Fitting a minibinder to the helices of DarP

A lone tyrosine stands out in the site considered here, the only aromatic side chain on a mostly helical surface of leucines, arginines and glutamates. It belongs to the target, the dual-action ribosomal maturation protein DarP from Gammaproteobacteria.

The target sequence is: MARKQRNEIDWTDDEEEIIWVSKSEIKRDAEQLKKLGESLIGLNAVNLAKMPLQENIREAIELAQRLRLEARRRQIQYIGKLLRSVDPEPIQEALDKVENRHNQQQALLHKLELVRDQLVAQGDEALSALIEEYPTLDRQHLRQLIRAAQKEKQANKPPKNYREIFQYLKSMIVEQ

The starting minibinder, 77 residues long, is: DEELEEIAAMSEEEYKEFQKREVKEFMSVAYEMGYSIEKAYELVKEQLSSEPQDAEALQYLDEYYEEWLAAEAAAAQ

Co-folded model of the target and the binder:
């Protein structure tokens, strides 16, 4: 926690021109490492454990996760400074892998929601197409769920079997 | 940021007291995480030392650390 003060620098010197270029480059590098630190702080414990971090950097990140307000902001800046002493590429690669897996999973879940709607709307035609793509699915079980979901919809009942179709697809396709 | 505006609006005395509270909070969080008081002091000292404008906060940290050690010594009796 501290007020940041701008340095009083003579802005009319040739050294100022060199300083401006160096300060701009240093500021961009520091900002990138600060953002990397912020991304690491945002991870849950399982994903943070997957990161290739030295003990001191891991400790600093874990502390930042518990801090609030100015202390958190200062700890984030400090983590950015610590990251200058290491190669950030392996850390960034591990972080990208976690983020990419999350995005792929969300896209698949959305696809399964659309597939569920197709199954309810089209019945056996959509079911046959789905089984061709995923032969390990239980055709008979899905057929029973689809028919029950169609009955629920016609009777304006709570969509119990409609939700069950999604849960079954998720368990068989995403969680395996 | 709303926090930065609040800090910028502080009087010198308000800012001084704010710094003391921040040092105590930082030490307390580190201690609650399971670090020893010595390790908590080292973590906070390292972070404050990374910023040249934090000389006063370092002084408050040293004062608070000495108070903590004295309190622990008294409780051990």
């Amino acid at each position: 926690m501290a007020r940041k003060q701008r340095n009083e620098i003579d802005w009319t010197d040739d050294e100022e021109e060199i300083i401006w270029v160096s300060k701009s480059e240093i500021k961009r590098d520091a900002e990138q490492l600060k953002k990397l630190g912020e991304s690491l702080i945002g991870l849950n414990a399982v994903n943070l454990a997957k990161m290739p971090l030295q003990e001191n950097i891991r400790e600093a990140i874990e502390l930042a996760q518990r801090l609030r307000l100015e202390a958190r902001r200062r700890q984030i800046q400090y983590i950015g400074k610590l990251l200058r002493s290491v190669d950030p590429e392996p850390i960034q690669e591990a972080l990208d892998k976690v983020e990419n897996r999350h995005n792929q999973q969300q896209a698949l879940l959305h696809k399964l929601e659309l597939v569920r709607d197709q199954l309810v709307a089209q019945g056996d035609e959509a079911l046959s197409a789905l089984i061709e793509e995923y032969p390990t699915l239980d055709r008979q079980h899905l057929r029973q769920l689809i028919r029950a979901a169609q009955k629920e919809k016609q009777a304006n009942k709570p969509p119990k079997n409609y939700r069950e179709i999604f849960q079954y697809l998720k368990s068989m396709i995403v969680e395996q | 940021d709303e926090e930065l505006e609040e800090i910028a609006a502080m009087s010198e005395e308000e800012y001084k007291e704010f710094q003391k509270r921040e040092v105590k909070e930082f030490m307390s969080v580190a201690y609650e995480m399971g670090y020893s008081i010595e390790k908590a002091y080292e973590l906070v000292k390292e972070q404050l030392s990374s910023e040249p404008q934090d000389a006063e906060a370092l002084q408050y940290l040293d004062e608070y650390y000495e108070e903590w050690l004295a309190a622990e010594a008294a409780a051990a009796q």

That tyrosine is the target's Tyr78, and the binder's second helix lies against it. The binder's first helix sets Phe26, Val29 and Met33 on a hydrophobic patch around the target's Leu63 and Leu67, while salt bridges reach the target's Glu59, Arg66, Arg74 and Lys81.

Each step mutates the incumbent, the best design so far, and is compared with it. Every structure and verdict reflects how a predictive model sees the interface, and none comes from an experiment.

What happens with L43F, in the binder's second helix? The mutation is computed to be unfavorable and is dropped. Leu43 rests against the target's Leu63, whereas the phenylalanine variant cannot be placed reliably on the target. The ring may be too bulky for that space.

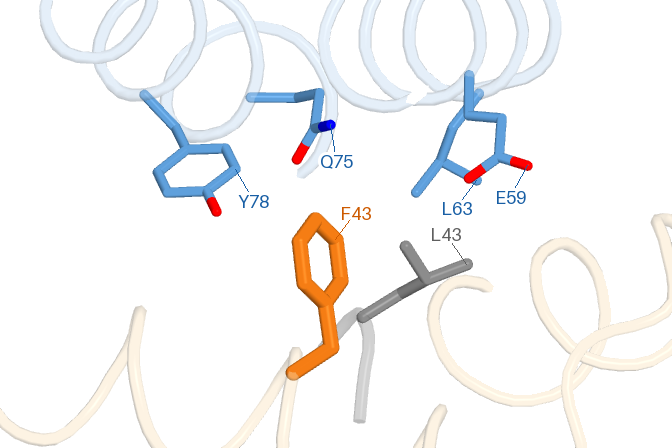
L43F with the old side chain in gray, the new one in orange, and the target's Glu59, Leu63, Gln75 and Tyr78 in blue. Each close-up shows one of several predicted models, with close polar atoms joined by dashes; the description keeps to bonds found in a majority of the models.

How do Y15K and Q47R fare together? The pair is predicted to be advantageous and gives a new incumbent. Binder position 15 has no lasting contact with the target in either form. Arg47, in the second helix, keeps the glutamine's packing against the target's Arg74 and Tyr78 and adds a hydrogen bond to Gln75, though it puts positive charge near Arg74. The binder also shifts, and its Glu3 forms a salt bridge with that arginine. Neither mutation can be credited alone.

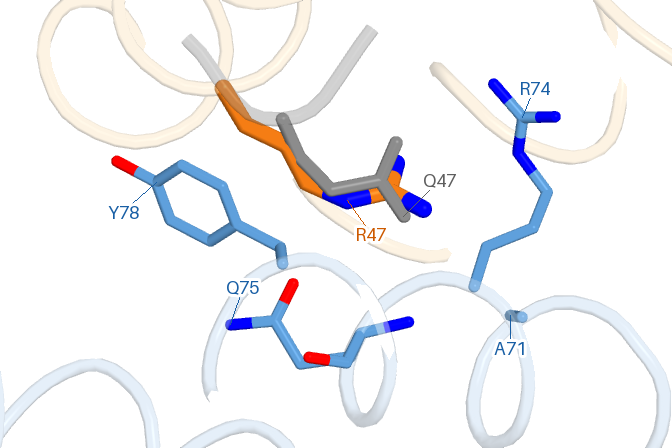
Q47R beside the target's Ala71, Arg74, Gln75 and Tyr78.

What does M33W do in the first helix? It is predicted to weaken binding greatly, so methionine stays. Met33 lies across the target's Glu62, Leu63 and Arg66, and with tryptophan no dependable arrangement emerges. A flexible chain probably follows this surface better than a broad, rigid ring.

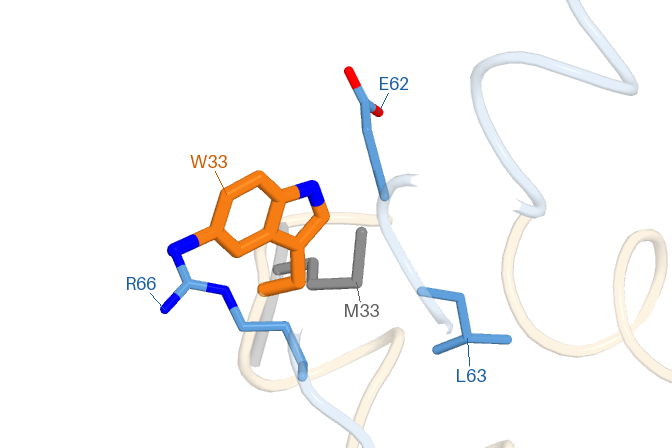
M33W with the target's Glu62, Leu63 and Arg66.

And Q19M combined with R47A? This step is computed to be favorable, and both mutations are kept. Binder residue 19, in the first helix, makes no consistent contact before or after. Ala47 touches only the target's Tyr78, giving up the hydrogen bond to Gln75 but removing the charge beside Arg74. The binder shifts again, losing Glu3's salt bridge while its Glu22 gains a hydrogen bond to the backbone of the target's Glu70. Relief of repulsion is plausible, though this step cannot separate the mutations.

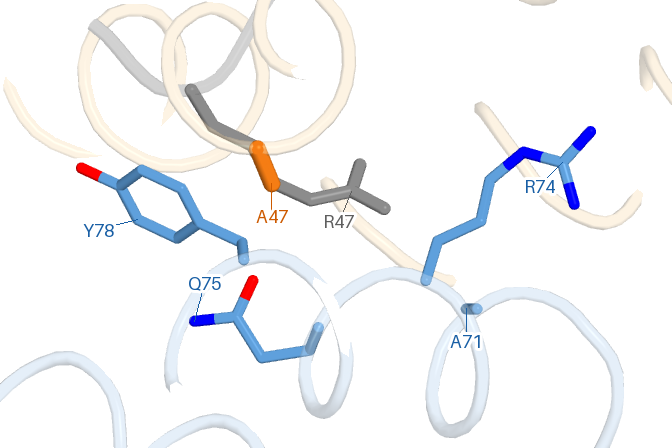
R47A facing the target's Ala71, Arg74, Gln75 and Tyr78.

What comes of M33D with Y35H? The combination is predicted to be severely damaging and is discarded. Asp33 only grazes the target's Arg66, and His35, in the binder's loop, loses the tyrosine's contact with the target's Glu59. New contacts from the binder's Val29 and Ala30 apparently cannot replace the lost packing.

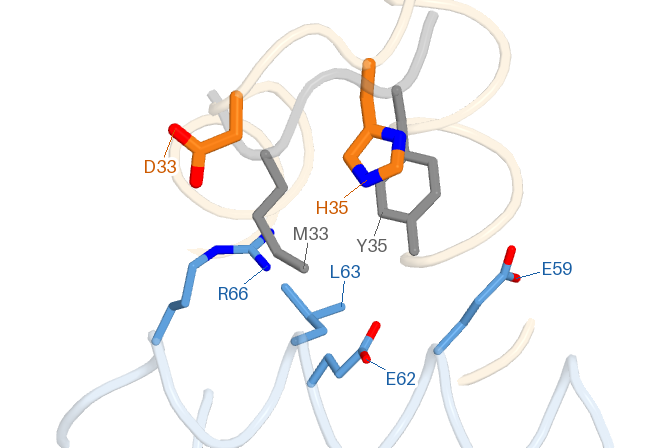
M33D and Y35H near the target's Glu59, Glu62, Leu63 and Arg66.

What if A47R is made alone? The result is computed to be strongly unfavorable, so Ala47 remains. Arginine recovers its hydrogen bond to the target's Gln75 but again sits close to Arg74, and the binder's Glu3 and Glu22 lose their hold on the target's Leu69 and Glu70. This isolates a preference for alanine over arginine in the present design, perhaps through charge repulsion. Arginine's earlier gain was against glutamine, and came with another mutation.

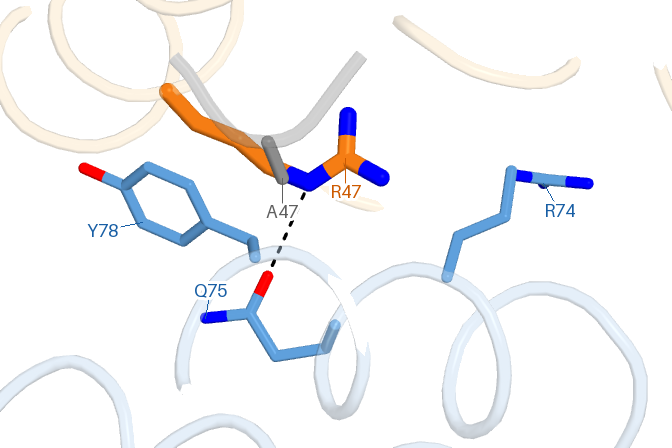
A47R alongside the target's Arg74, Gln75 and Tyr78.

How does the binder take F26L plus M33N? Binding is predicted to weaken sharply, and the incumbent stands. Phe26 lies among the target's Leu63, Leu67, Ala71 and Gln75, with the binder's Met33 also covering Leu63. The variant finds no convincing placement, possibly because the smaller leucine and polar asparagine leave too little nonpolar surface for this patch.

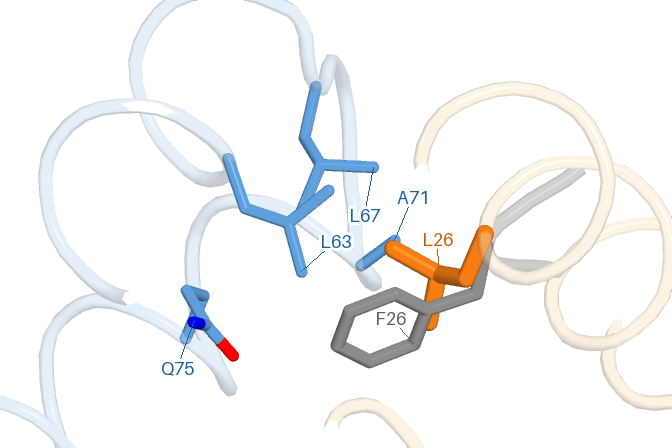
F26L, with the variant laid onto the earlier design's pose, among the target's Leu63, Leu67, Ala71 and Gln75.

What is the effect of K24M, in the first helix? It is predicted to be damaging and is left behind. Neither side chain steadily touches the target, and the binder's Ser50 even gains contact with the target's Tyr78. The contacts do not explain this result.

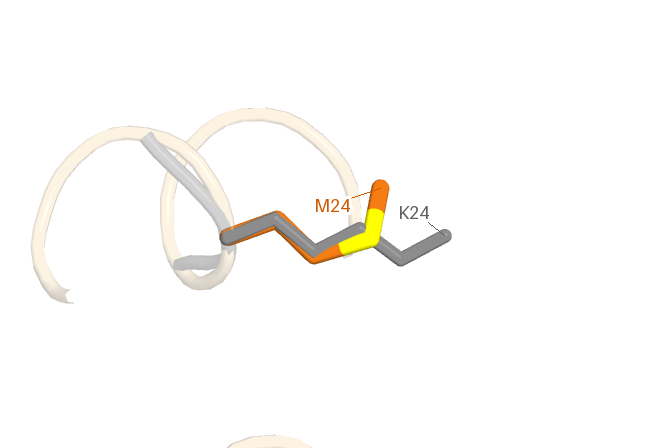
K24M, with no target residue close enough to be drawn.

Where do A47L and L48R lead? They are computed to be highly unfavorable, and neither is kept. In the incumbent, Ala47 meets the target's Tyr78 and Leu48 just brushes its Arg74. The variant's position is too uncertain to read contacts from, but extra bulk at 47 or positive charge at 48 could be responsible.

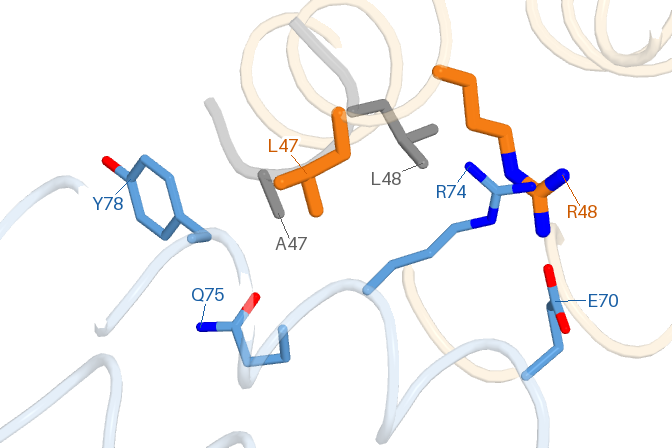
A47L and L48R with the target's Glu70, Arg74, Gln75 and Tyr78.

What about F26R? It is predicted to strengthen binding, and the variant becomes the incumbent. Arg26 loses the ring's contact with the target's Leu63 but still lies against Leu67, and it hydrogen bonds to Gln75 and the backbone of Ala71. It also approaches the target's Arg74, which now forms a salt bridge with the binder's Glu22. These polar gains may outweigh the repulsion, so a nearby like charge has to be judged in context.

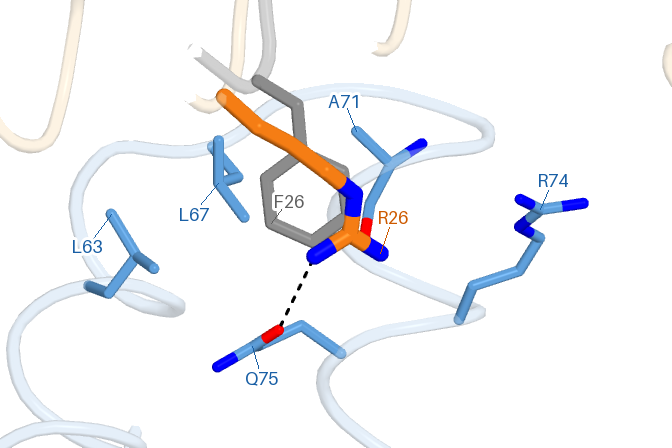
F26R among the target's Leu63, Leu67, Ala71, Arg74 and Gln75.

How do L43P and D54P play out? The prolines are predicted to be very damaging and are rejected. The binder's Leu43 now touches the target's Glu59, and its loop residue Asp54 pairs with the target's Arg74. No trustworthy complex emerges for the variant. Proline lacks the backbone hydrogen a helix needs, so it may distort the second helix at 43, while at 54 it removes a negative charge.

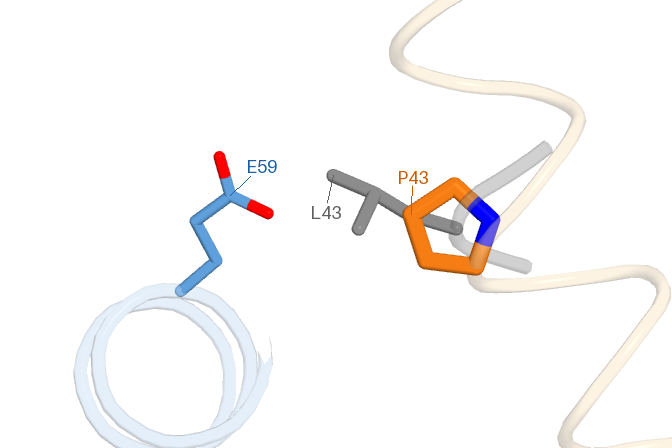
L43P, with the variant laid onto the earlier design's pose, near the target's Glu59.

What follows from R26W? The mutation is computed to be favorable and is carried forward. Trp26 spreads over the target's Leu63, Leu67, Ala71, Arg74 and Gln75 and keeps a hydrogen bond to Gln75. The binder's Glu22 loses its salt bridge, but its Phe18 gains contact with the target's Leu69, and its Met19 with Glu70 and Arg74. Tryptophan seems to combine phenylalanine's packing with arginine's ability to donate a hydrogen bond, without the charge.

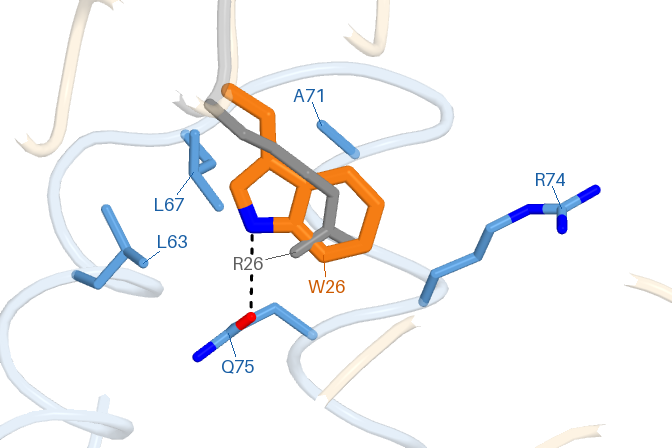
R26W against the target's Leu63, Leu67, Ala71, Arg74 and Gln75.

How does E22D with W26Y compare? It is predicted to weaken binding substantially, leaving the incumbent in place. Tyr26 hydrogen bonds to the target's Gln75 but no longer touches Arg74. The shorter Asp22 gains a salt bridge with that arginine while giving up the target's Leu69 and Glu70, where the binder's Phe18 and Met19 lose contact too. The lost packing may matter more than the new polar bonds.

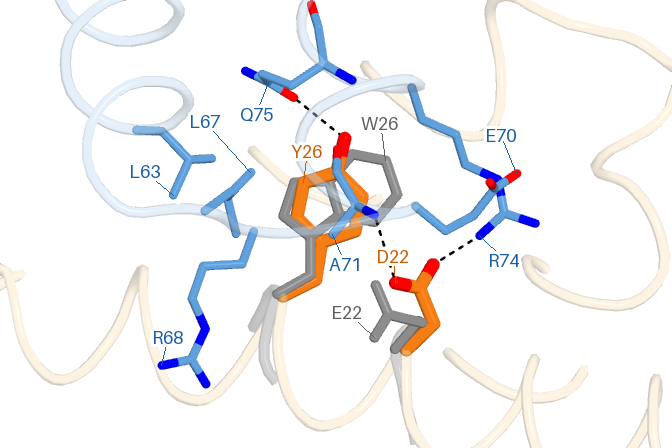
W26Y and E22D with target residues including Leu63, Leu67, Glu70, Ala71, Arg74 and Gln75.

And when W26Y is paired with E22N? This is computed to be markedly unfavorable and is set aside. Tyr26 now reaches the same target residues as tryptophan, but Asn22 lacks glutamate's hydrogen bonds to the backbone of the target's Glu70 and Ala71, and the binder's Phe18 and Met19 again lose packing. Tyrosine is never tried alone, so its share of the loss is unknown.

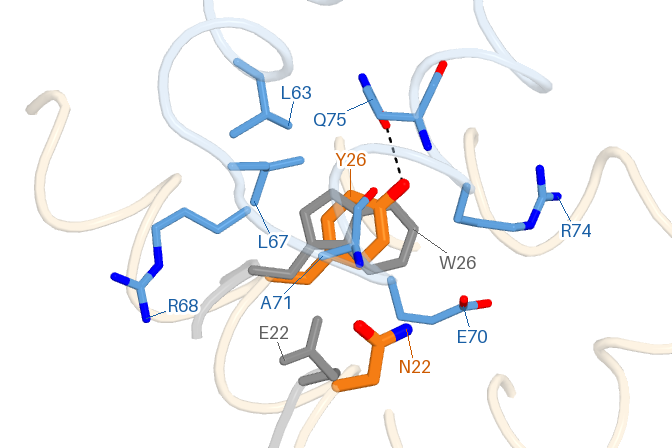
W26Y and E22N with target residues including Leu63, Leu67, Glu70, Ala71, Arg74 and Gln75.

What do F18Y and W26M bring? Together they are predicted to be heavily damaging, and the incumbent holds. Of tryptophan's partners on the target, Met26 retains only Leu67, while the binder's Tyr18 keeps the target's Glu70 but loses Leu69. The binder's Glu3 gains a salt bridge with the target's Arg73, yet both it and Glu22 end up near the like-charged Glu70. Thinner packing and repulsion could both contribute.

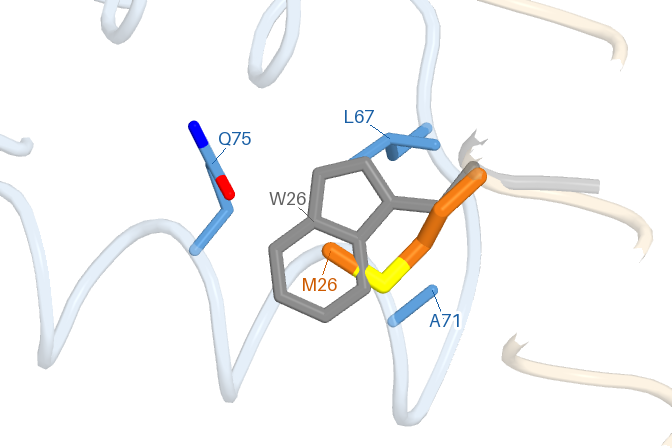
W26M, with the old binder laid onto the new pose, beside the target's Leu67, Ala71 and Gln75.

What does E22Y change? It is predicted to be tolerated, with essentially no difference, so Glu22 stays. Tyrosine trades glutamate's bonds to the target backbone for packing and a hydrogen bond with the target's Arg74, while the binder's Phe18 and Met19 lose contacts. Gains and losses appear to cancel.

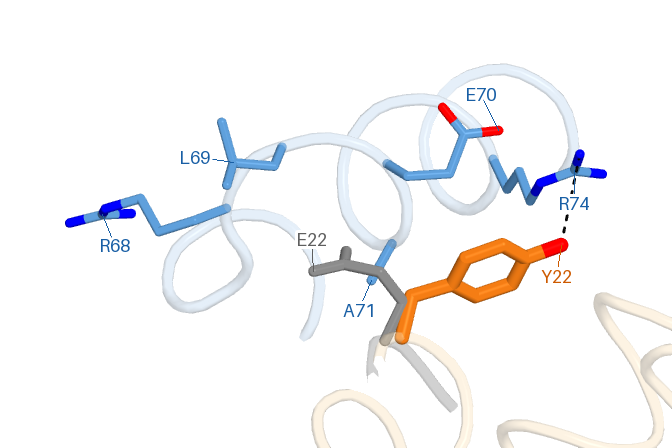
E22Y near the target's Arg68, Leu69, Glu70, Ala71 and Arg74.

The best design overall is the one produced by R26W, which differs from the start by Y15K, Q19M, F26W and Q47A. It is computed to be far more favorable than the starting binder, and its interface is predicted with confidence.

Its sequence is: DEELEEIAAMSEEEKKEFMKREVKEWMSVAYEMGYSIEKAYELVKEALSSEPQDAEALQYLDEYYEEWLAAEAAAAQ

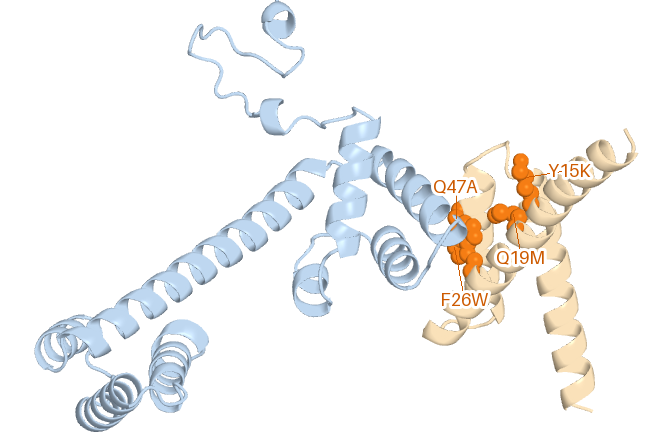
The final complex, with the target in pale blue, the binder in pale orange and the side chains that differ from the start as orange spheres.

For this target, the predictions favor a large ring that can donate a hydrogen bond at binder position 26, where tryptophan covers the target's Leu63 and Leu67 and bonds to Gln75. The binder's nonpolar Val29, Ala30 and flexible Met33 complete that patch. Its Phe18 and Met19 pack around the target's Glu70, and position 22 accepts glutamate or tyrosine, both polar and with some reach. Beside the target's Tyr78, a small alanine is preferred at binder position 47. The binder's Lys39, Glu51 and Asp54 supply opposite charges for the target's Glu59, Lys81 and Arg74, respectively, and its Tyr35 also leans on Glu59.

The predictions argue against phenylalanine at binder position 43, tryptophan at 33, methionine at 24 and arginine in place of Ala47. With less certainty, because these mutations come in pairs, they also discourage short polar residues at 22 and 33, smaller replacements for Trp26, and proline at 43 or 54.